Researcher: The target is a protein-tyrosine-phosphatase from Lactobacillaceae. What site does our 78-residue minibinder face?

Target sequence: MKVIFVCLGNICRSPMAEAMFKKMVAEAGLADQITIGSAGTSNIAEGSPADSRTKAILDKYHIKDDGMIARQLQDRDYYDADYIIAMDQMNVRDAKDMAPAGLENKVHGIFKATPGKENCYIVDPWITHRFQDTYDSLSEALPNWLAKLKKEIK

Starting binder sequence: GLKFTPKHVSRETLEEIEGMSPNMKELKMLSVRQFLADFKLNLQEGFKGPEDIEEYKEEAKELLEILKMMKAEAEAAQ

Co-folded model of the target and the binder:
């Protein structure tokens, strides 16, 4: 099972989601069964580390920063991943537009697995400067994704 | 506090932009454009965002001014 989290630049939201979900998957004993990555819809930040404010949030919650480096979402990611999970509406639209034909349906919004909030999204904290809000939203959405993947692994 | 009038971009925002490399400024501009597009789409589809829609509208206005400033700066740097 492979999951790729996607935002615009792969420096704020998707690195936070990747690191958080890696910890959750490991704590659930599923690290050998669920592979987790992240990417951006843009290549503008390629080669950059995660934003220092994202790293500060991860450090606050004692979550490993595995030295994540920004990269653009590639065709191979659509073939390899079971789920491409995008942070906001524009990320969903861009990731679907970039998809090889017939693989657009692998793209989902971050709250898609959260009952009653399927159409909610996570605003870019690079705009709002509210990185704690990003963490709080991911803390709500990610457990529902883990529950969904657990059922599908069986 | 007293930072914002219609004529001013926040000091925090100015400092952030000043510290950016050219490619990071380009990414910031794209990020602002996507935020504004997402905000417009949310309004059309019955937005269920922040508790105060008027505060959200004021944030969008400020971001539009930031976009104008950064576009002018990018054009001058050609």
């Amino acid at each position: 099972m492979k999951v790729i989290f996607v935002c615009l630049g792969n420096i704020c939201r998707s690195p936070m989601a990747e690191a958080m979900f890696k910890k959750m998957v490991a704590e659930a004993g599923l690290a050998d069964q669920i592979t987790i990555g992240s990417a951006g819809t843009s290549n503008i930040a390629e080669g950059s580390p995660a934003d220092s404010r994202t790293k500060a949030i991860l450090d606050k919650y004692h979550i490993k920063d595995d030295g994540m480096i920004a990269r653009q979402l590639q065709d191979r990611d659509y073939y390899d991943a079971d789920y491409i999970i995008a942070m906001d509406q524009m990320n969903v639209r861009d990731a679907k537009d970039m998809a090889p034909a017939g693989l657009e349906n692998k793209v989902h919004g971050i709250f898609k697995a959260t009952p009653g909030k399927e159409n909610c999204y996570i605003v870019d904290p690079w705009i709002t400067h509210r990185f704690q809000d990003t963490y709080d939203s991911l803390s709500e959405a990610l457990p529902n994704w883990l529950a969904k993947l657990k059922k599908e692994i069986k | 506090g007293l930072k914002f009038t219609p004529k001013h971009v926040s000091r925090e925002t100015l400092e952030e932009i000043e510290g950016m490399s050219p490619n990071m400024k380009e990414l910031k501009m794209l990020s602002v454009r996507q935020f504004l597009a997402d905000f417009k789409l949310n309004l059309q589809e019955g937005f269920k965002g922040p508790e105060d829609i008027e505060e959200y509208k004021e944030e969008a206005k400020e971001l539009l001014e930031i976009l104008k400033m950064m576009k002018a700066e990018a054009e001058a740097a050609q």

Modeller: The target offers nonpolar side chains, including L8, I44, M90, V123, W126 and I127, among polar ones such as Q89 and Y121 and charged ones such as D88, D94, D124 and R130. The binder meets them mainly with its second helix. However plausible they seem, all structures and binding effects here are computed, not measured. Each variant is compared with its parent, the best design so far.

Researcher: Which way, if any, does N to D at position 23 move predicted binding?

Modeller: It stays about level, so the parent is kept. In helix 2, N23 hydrogen-bonds to the backbone of target I44, whereas aspartate only grazes that residue. New contacts elsewhere, including binder K28 against target I127, may offset the lost bond.

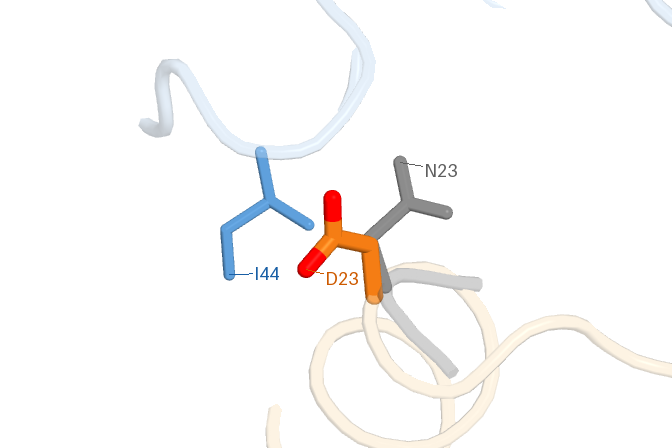
N to D at position 23 beside target I44, with the old side chain gray, the new one orange and target residues blue. Each close-up shows one of several predicted models, with close polar atoms joined by dashes; only those that persist from model to model count as bonds in the text.

Researcher: Is K to V at position 28, with V to D at 32 and E to W at 59, a predicted improvement?

Modeller: No, a step backward. In the parent, K28 lies against target W126 and bonds to its backbone, V32 touches target I127, and E59 forms a salt bridge with target R130. The variant cannot be placed reliably. A charge beside nonpolar I127 may be costly, but the three effects are inseparable.

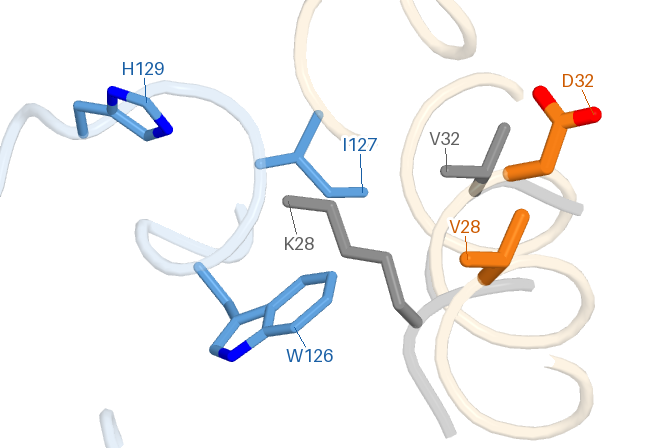
K to V at position 28 and V to D at 32, with target W126, I127 and H129.

Researcher: Would you expect a stronger or weaker binder from S to M at position 31?

Modeller: Weaker, by prediction. This helix 2 serine hydrogen-bonds to target D124 and rests against target I127. With methionine, no dependable binding arrangement emerges, perhaps because the space is too tight for a long side chain.

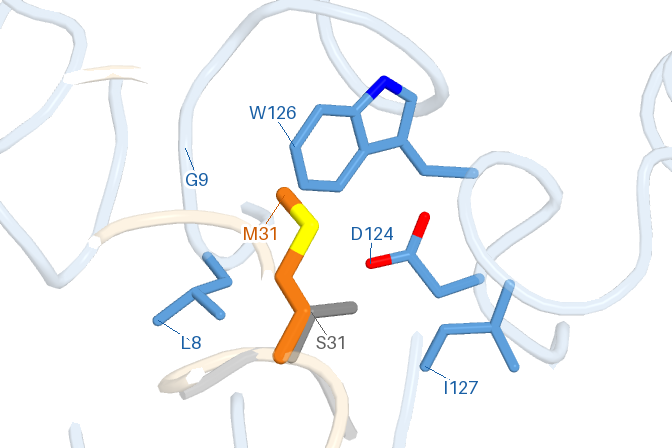
S to M at position 31, with target L8, G9, D124, W126 and I127.

Researcher: In what direction does K to L at position 28 move binding?

Modeller: Sharply upward in the predictions, making this the parent. Leucine gives up the backbone bond to target W126 but still packs against that residue, and an uncharged side chain may suit the ring better. Binder E16, M20 and N23 lose contacts, while N42 and the G46 backbone gain hydrogen bonds to target Y121 and N119, so the benefit may not be purely local.

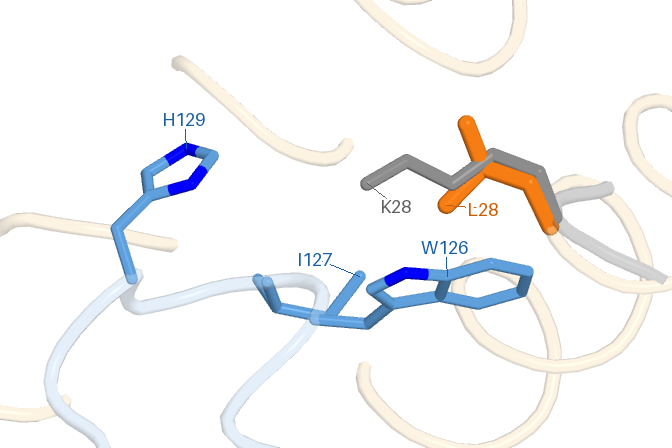
K to L at position 28, with target W126, I127 and H129.

Researcher: Does L to V at position 27, with F to V at 47 and E to G at 59, improve on the parent?

Modeller: No, it is a large predicted setback. Binder L27 spans target L8, G9, I44 and W126, loop residue F47 covers target Q89, N119 and Y121, and E59 now bonds to target H129. All three shrink, and the variant's placement becomes uncertain. Lost packing is a plausible cause, though no single replacement can be blamed.

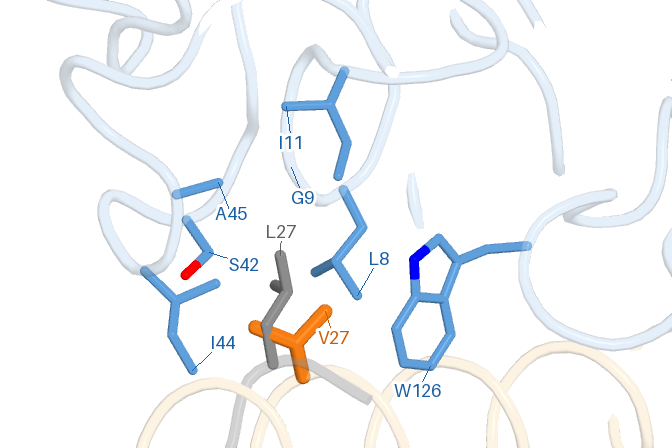
L to V at position 27, with target residues including L8, G9, I44 and W126.

Researcher: Stronger or weaker with D to Q at position 38?

Modeller: Much stronger, as modelled, and it becomes the parent. The helix 2 aspartate touches target M90 but sits near target D88, another negative charge. Glutamine hydrogen-bonds to the backbone of target Q89 and packs against target Y121. It probably relieves repulsion while keeping a useful polar group.

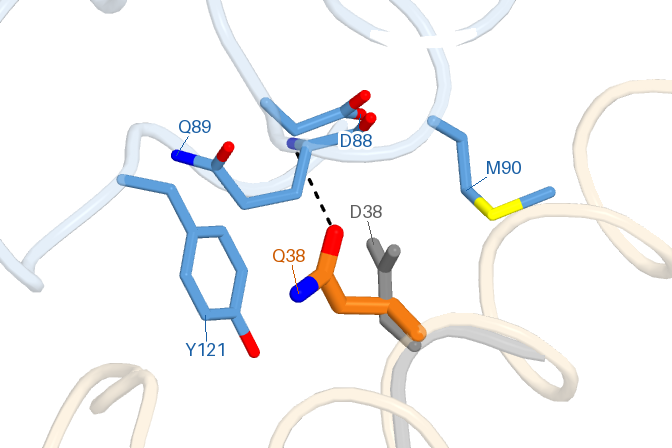
D to Q at position 38, with target D88, Q89, M90 and Y121.

Researcher: Where does Q to N at position 34 take predicted binding?

Modeller: It stays roughly put, and Q34 remains. Glutamine reaches target L8 and M90 and bonds to target D94, while the shorter asparagine keeps only M90. Binder L30 also loses target L8, and binder E26 gains target I44. The contacts don't explain why the losses cost so little.

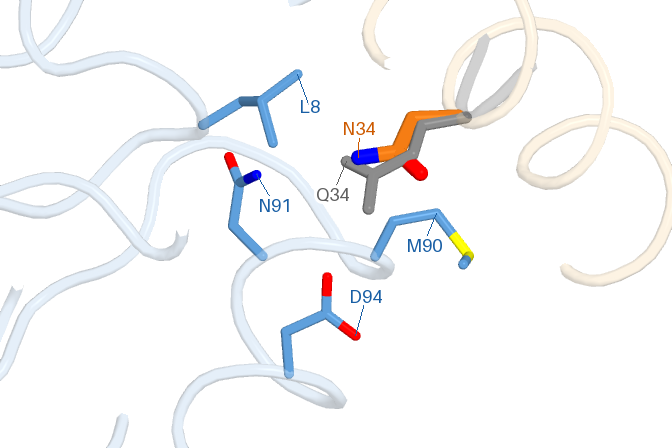
Q to N at position 34, with target L8, M90, N91 and D94.

Researcher: Is L to Y at position 28, with L to Q at 30 and L to T at 41, an improvement?

Modeller: No, a long step backward in predicted binding. Tyrosine touches target I127 as well as W126, and glutamine still meets target L8, but threonine loses leucine's hold on target Q89. Shortening position 41 or putting a polar group against L8 could hurt, though neither is tested alone.

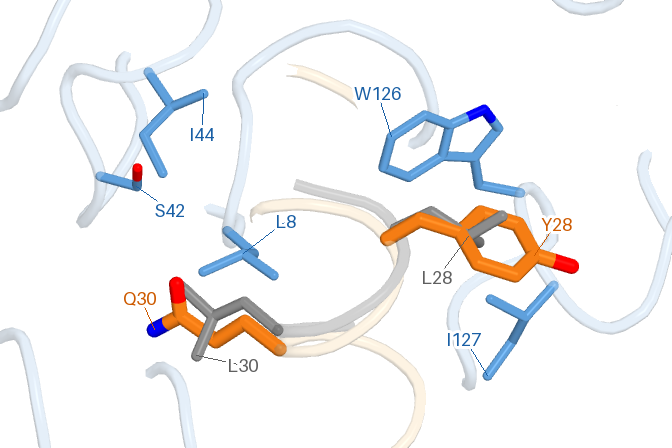
L to Q at position 30 and L to Y at 28, with target L8, S42, I44, W126 and I127.

Researcher: Would you call the binder stronger or weaker with N to D at position 42?

Modeller: Neither; it is predicted to be comparable, so N42 stays. Both side chains lie against target Y121 and hydrogen-bond to it. Their similar shapes and shared ability to accept a hydrogen bond likely make them interchangeable here.

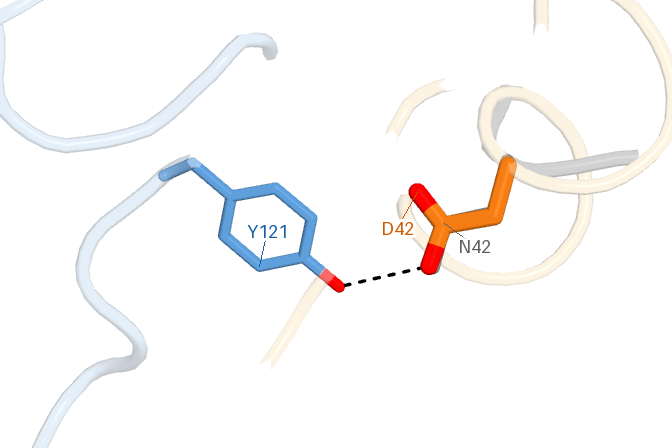
N to D at position 42, with target Y121.

Researcher: And which way does N to I at position 42 move it?

Modeller: Downward, by prediction. Isoleucine keeps the packing against target Y121, but its side chain cannot hydrogen-bond. Taken with the aspartate result, this suggests that the polar bond matters, and that contacts gained elsewhere don't make up for it.

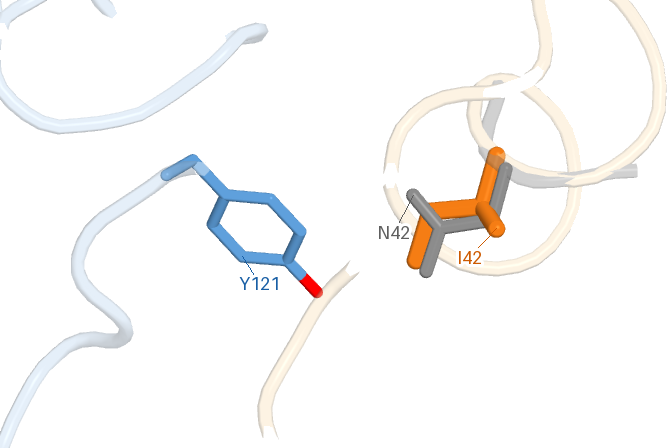
N to I at position 42, with target Y121.

Researcher: Does L to Y at position 28, with S to A at 31 and E to Q at 55, improve on the parent?

Modeller: Yes, a predicted improvement, and all three carry forward. Tyrosine contacts target W126 and I127 and bonds to the W126 backbone. Alanine trades serine's bond to target D124 for packing against W126, which binder M20 also regains. In helix 3, Q55 only brushes target R130, where E55 has no stable contact. A closer fit around W126 may be responsible, but tyrosine also appears in an earlier losing variant and can't take the credit alone.

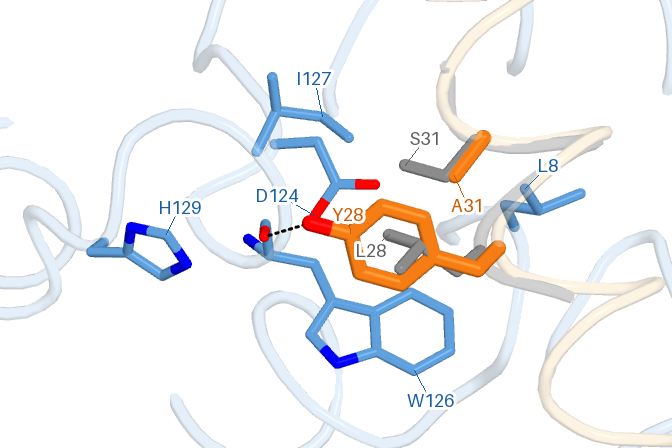
S to A at position 31 and L to Y at 28, with target L8, D124, W126, I127 and H129.

Researcher: Is the binder stronger or weaker with M to L at position 20?

Modeller: Far weaker, as computed. Either loop residue touches target W126, but with leucine, binder Y28 loses its backbone bond there, and binder K48 and P50 lose contacts with target N119 and V123. Branched leucine may seat the binder differently from flexible methionine.

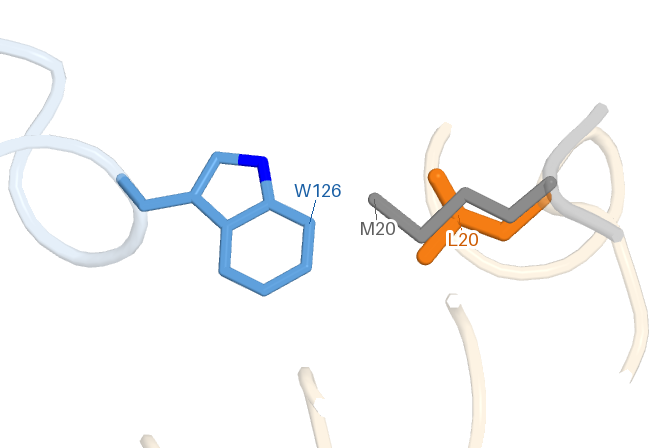
M to L at position 20, with target W126.

Researcher: In what direction does Q to D at position 38 move binding in this parent?

Modeller: Steeply downward in the predictions. Aspartate hydrogen-bonds to target Q89 and Y121, but glutamine's bond to the Q89 backbone goes, and binder F47 leaves target Q89 and N119. This agrees with the earlier, opposite replacement: a negative charge near target D88 seems unfavorable even when it finds bonding partners.

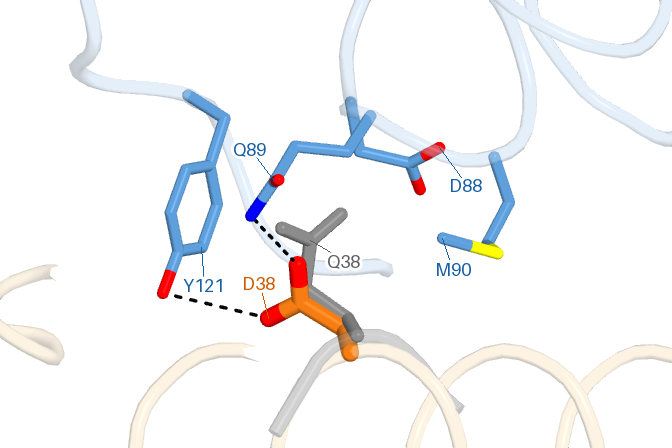
Q to D at position 38, with target D88, Q89, M90 and Y121.

Researcher: Is E to D at position 16, with Q to L at 34 and A to L at 37, an improvement?

Modeller: No, predicted binding is far worse. In the parent, E16 in helix 1 pairs with target R53 and bonds to target H129, Q34 bonds to target D94, and both Q34 and A37 touch target M90. The variant has no trustworthy placement, so shorter reach, a lost polar group and crowding at M90 are only possibilities.

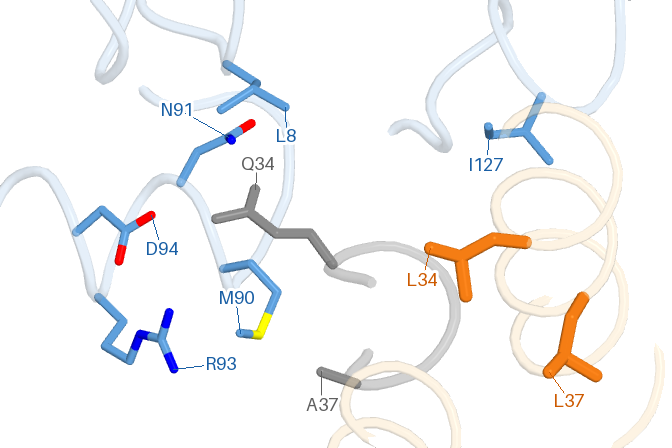
Q to L at position 34 and A to L at 37, with the variant laid onto the parent's pose near target L8, M90 and D94.

Researcher: Would Y to H at position 56 give a stronger or weaker binder?

Modeller: A much weaker one is predicted. This helix 3 tyrosine lies against target T128 and R130 and hydrogen-bonds to R130. Histidine merely skims target Y121, while binder D52 loses its salt bridge to R130 and binder I53 leaves target V123. The smaller ring apparently cannot anchor this region.

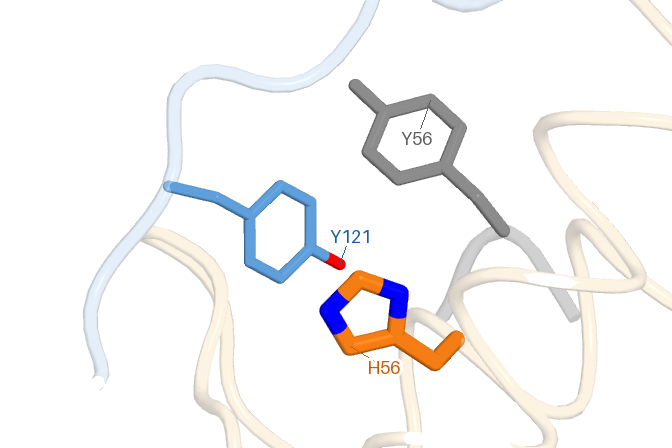
Y to H at position 56 near target Y121, with the old binder laid onto the new pose.

Researcher: Which way does binding go with V to T at position 32, Q to Y at 34 and N to D at 42?

Modeller: Far downward, as modelled. Threonine nearly loses valine's contact with target I127. Tyrosine retains target M90 and the D94 bond and adds target L8, while aspartate still holds target Y121. Since that aspartate is neutral alone in an earlier parent, polarity at 32 or bulk at 34 is the likelier cause.

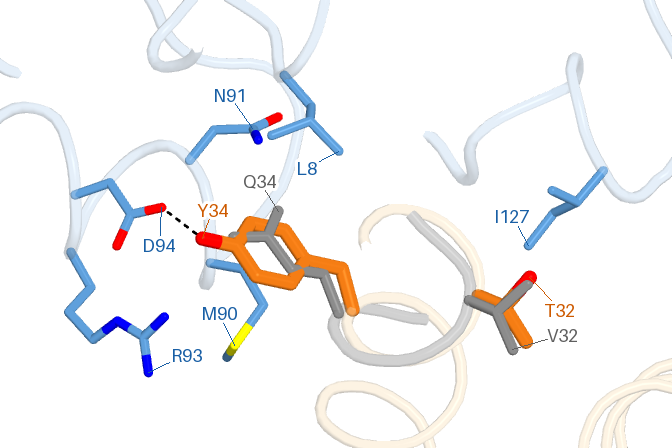
Q to Y at position 34 and V to T at 32, with target residues including L8, M90, D94 and I127.

Researcher: Does N to W at position 23, with F to Y at 47 and K to H at 48, improve matters?

Modeller: No, it is a major predicted decline. Tryptophan covers target I44, A45 and S48, where asparagine hardly reaches I44. Tyrosine keeps target Q89 but loses N119, and histidine adds a backbone bond to target Y121. Meanwhile, binder M24, Y28 and A31 each lose an interaction with target W126, which may outweigh the gains. Which replacement causes that is unclear.

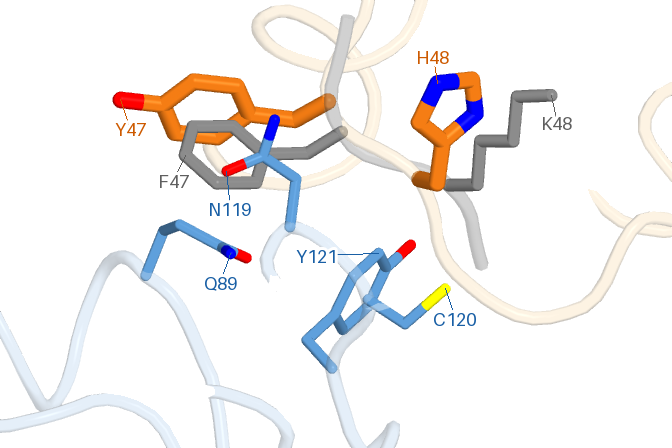
K to H at position 48 and F to Y at 47, with target Q89, N119, C120 and Y121.

Researcher: Stronger or weaker with L to A at position 30?

Modeller: Much weaker, by prediction. Leucine rests against target L8, which alanine scarcely reaches. Binder Y28, D52 and I53 also lose interactions, suggesting that this nonpolar contact helps position the wider interface.

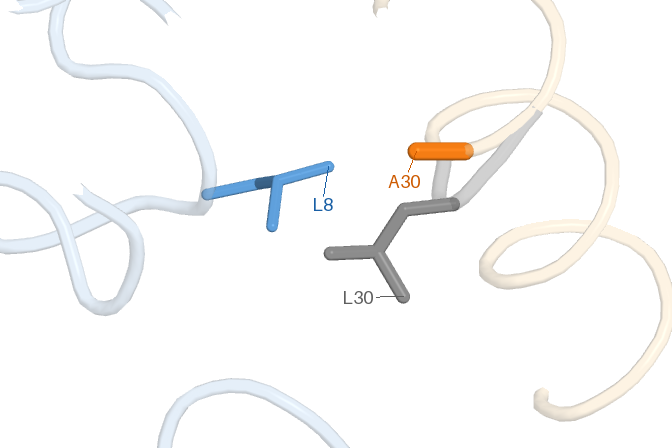
L to A at position 30, with target L8.

Researcher: Which design comes out best overall?

Modeller: The one carrying K to Y at position 28, S to A at 31, D to Q at 38 and E to Q at 55. It is predicted to bind far better than the start, with a confidently modelled interface.

Final binder sequence: GLKFTPKHVSRETLEEIEGMSPNMKELYMLAVRQFLAQFKLNLQEGFKGPEDIEQYKEEAKELLEILKMMKAEAEAAQ

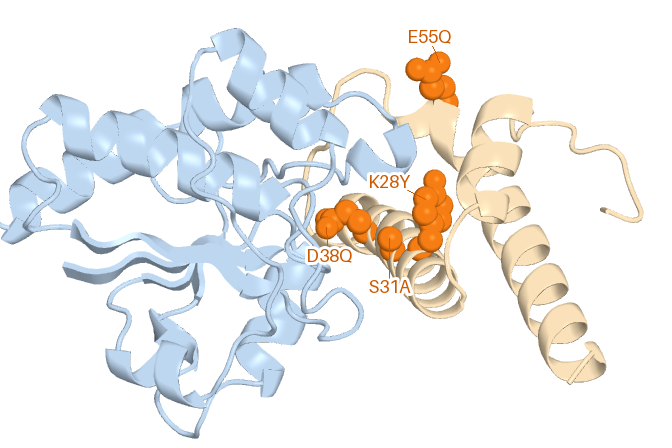
The whole final complex, with the target pale blue, the binder pale orange and side chains that differ from the start as orange spheres.

Researcher: What does this target want from a binder?

Modeller: The predictions favor a largely nonpolar face against target L8, W126 and I127: methionine at binder position 20, leucine at 30, leucine or tyrosine at 28, and a small residue at 31. Binder L27 and V32 belong to that face too, though their support, like that for Y28 and A31, comes from combined replacements.

Around that face, they favor polar partners: neutral glutamine at 38 for target Q89, a hydrogen-bonding side chain at 42 for target Y121, and tyrosine at 56 for target T128 and R130. Either amide serves at 34. They argue against negative charge at 38, bulk at 31, a purely nonpolar residue at 42, leucine at 20, and smaller side chains at 30 or 56. Added contacts alone are a poor guide, especially when the fit around target W126 loosens.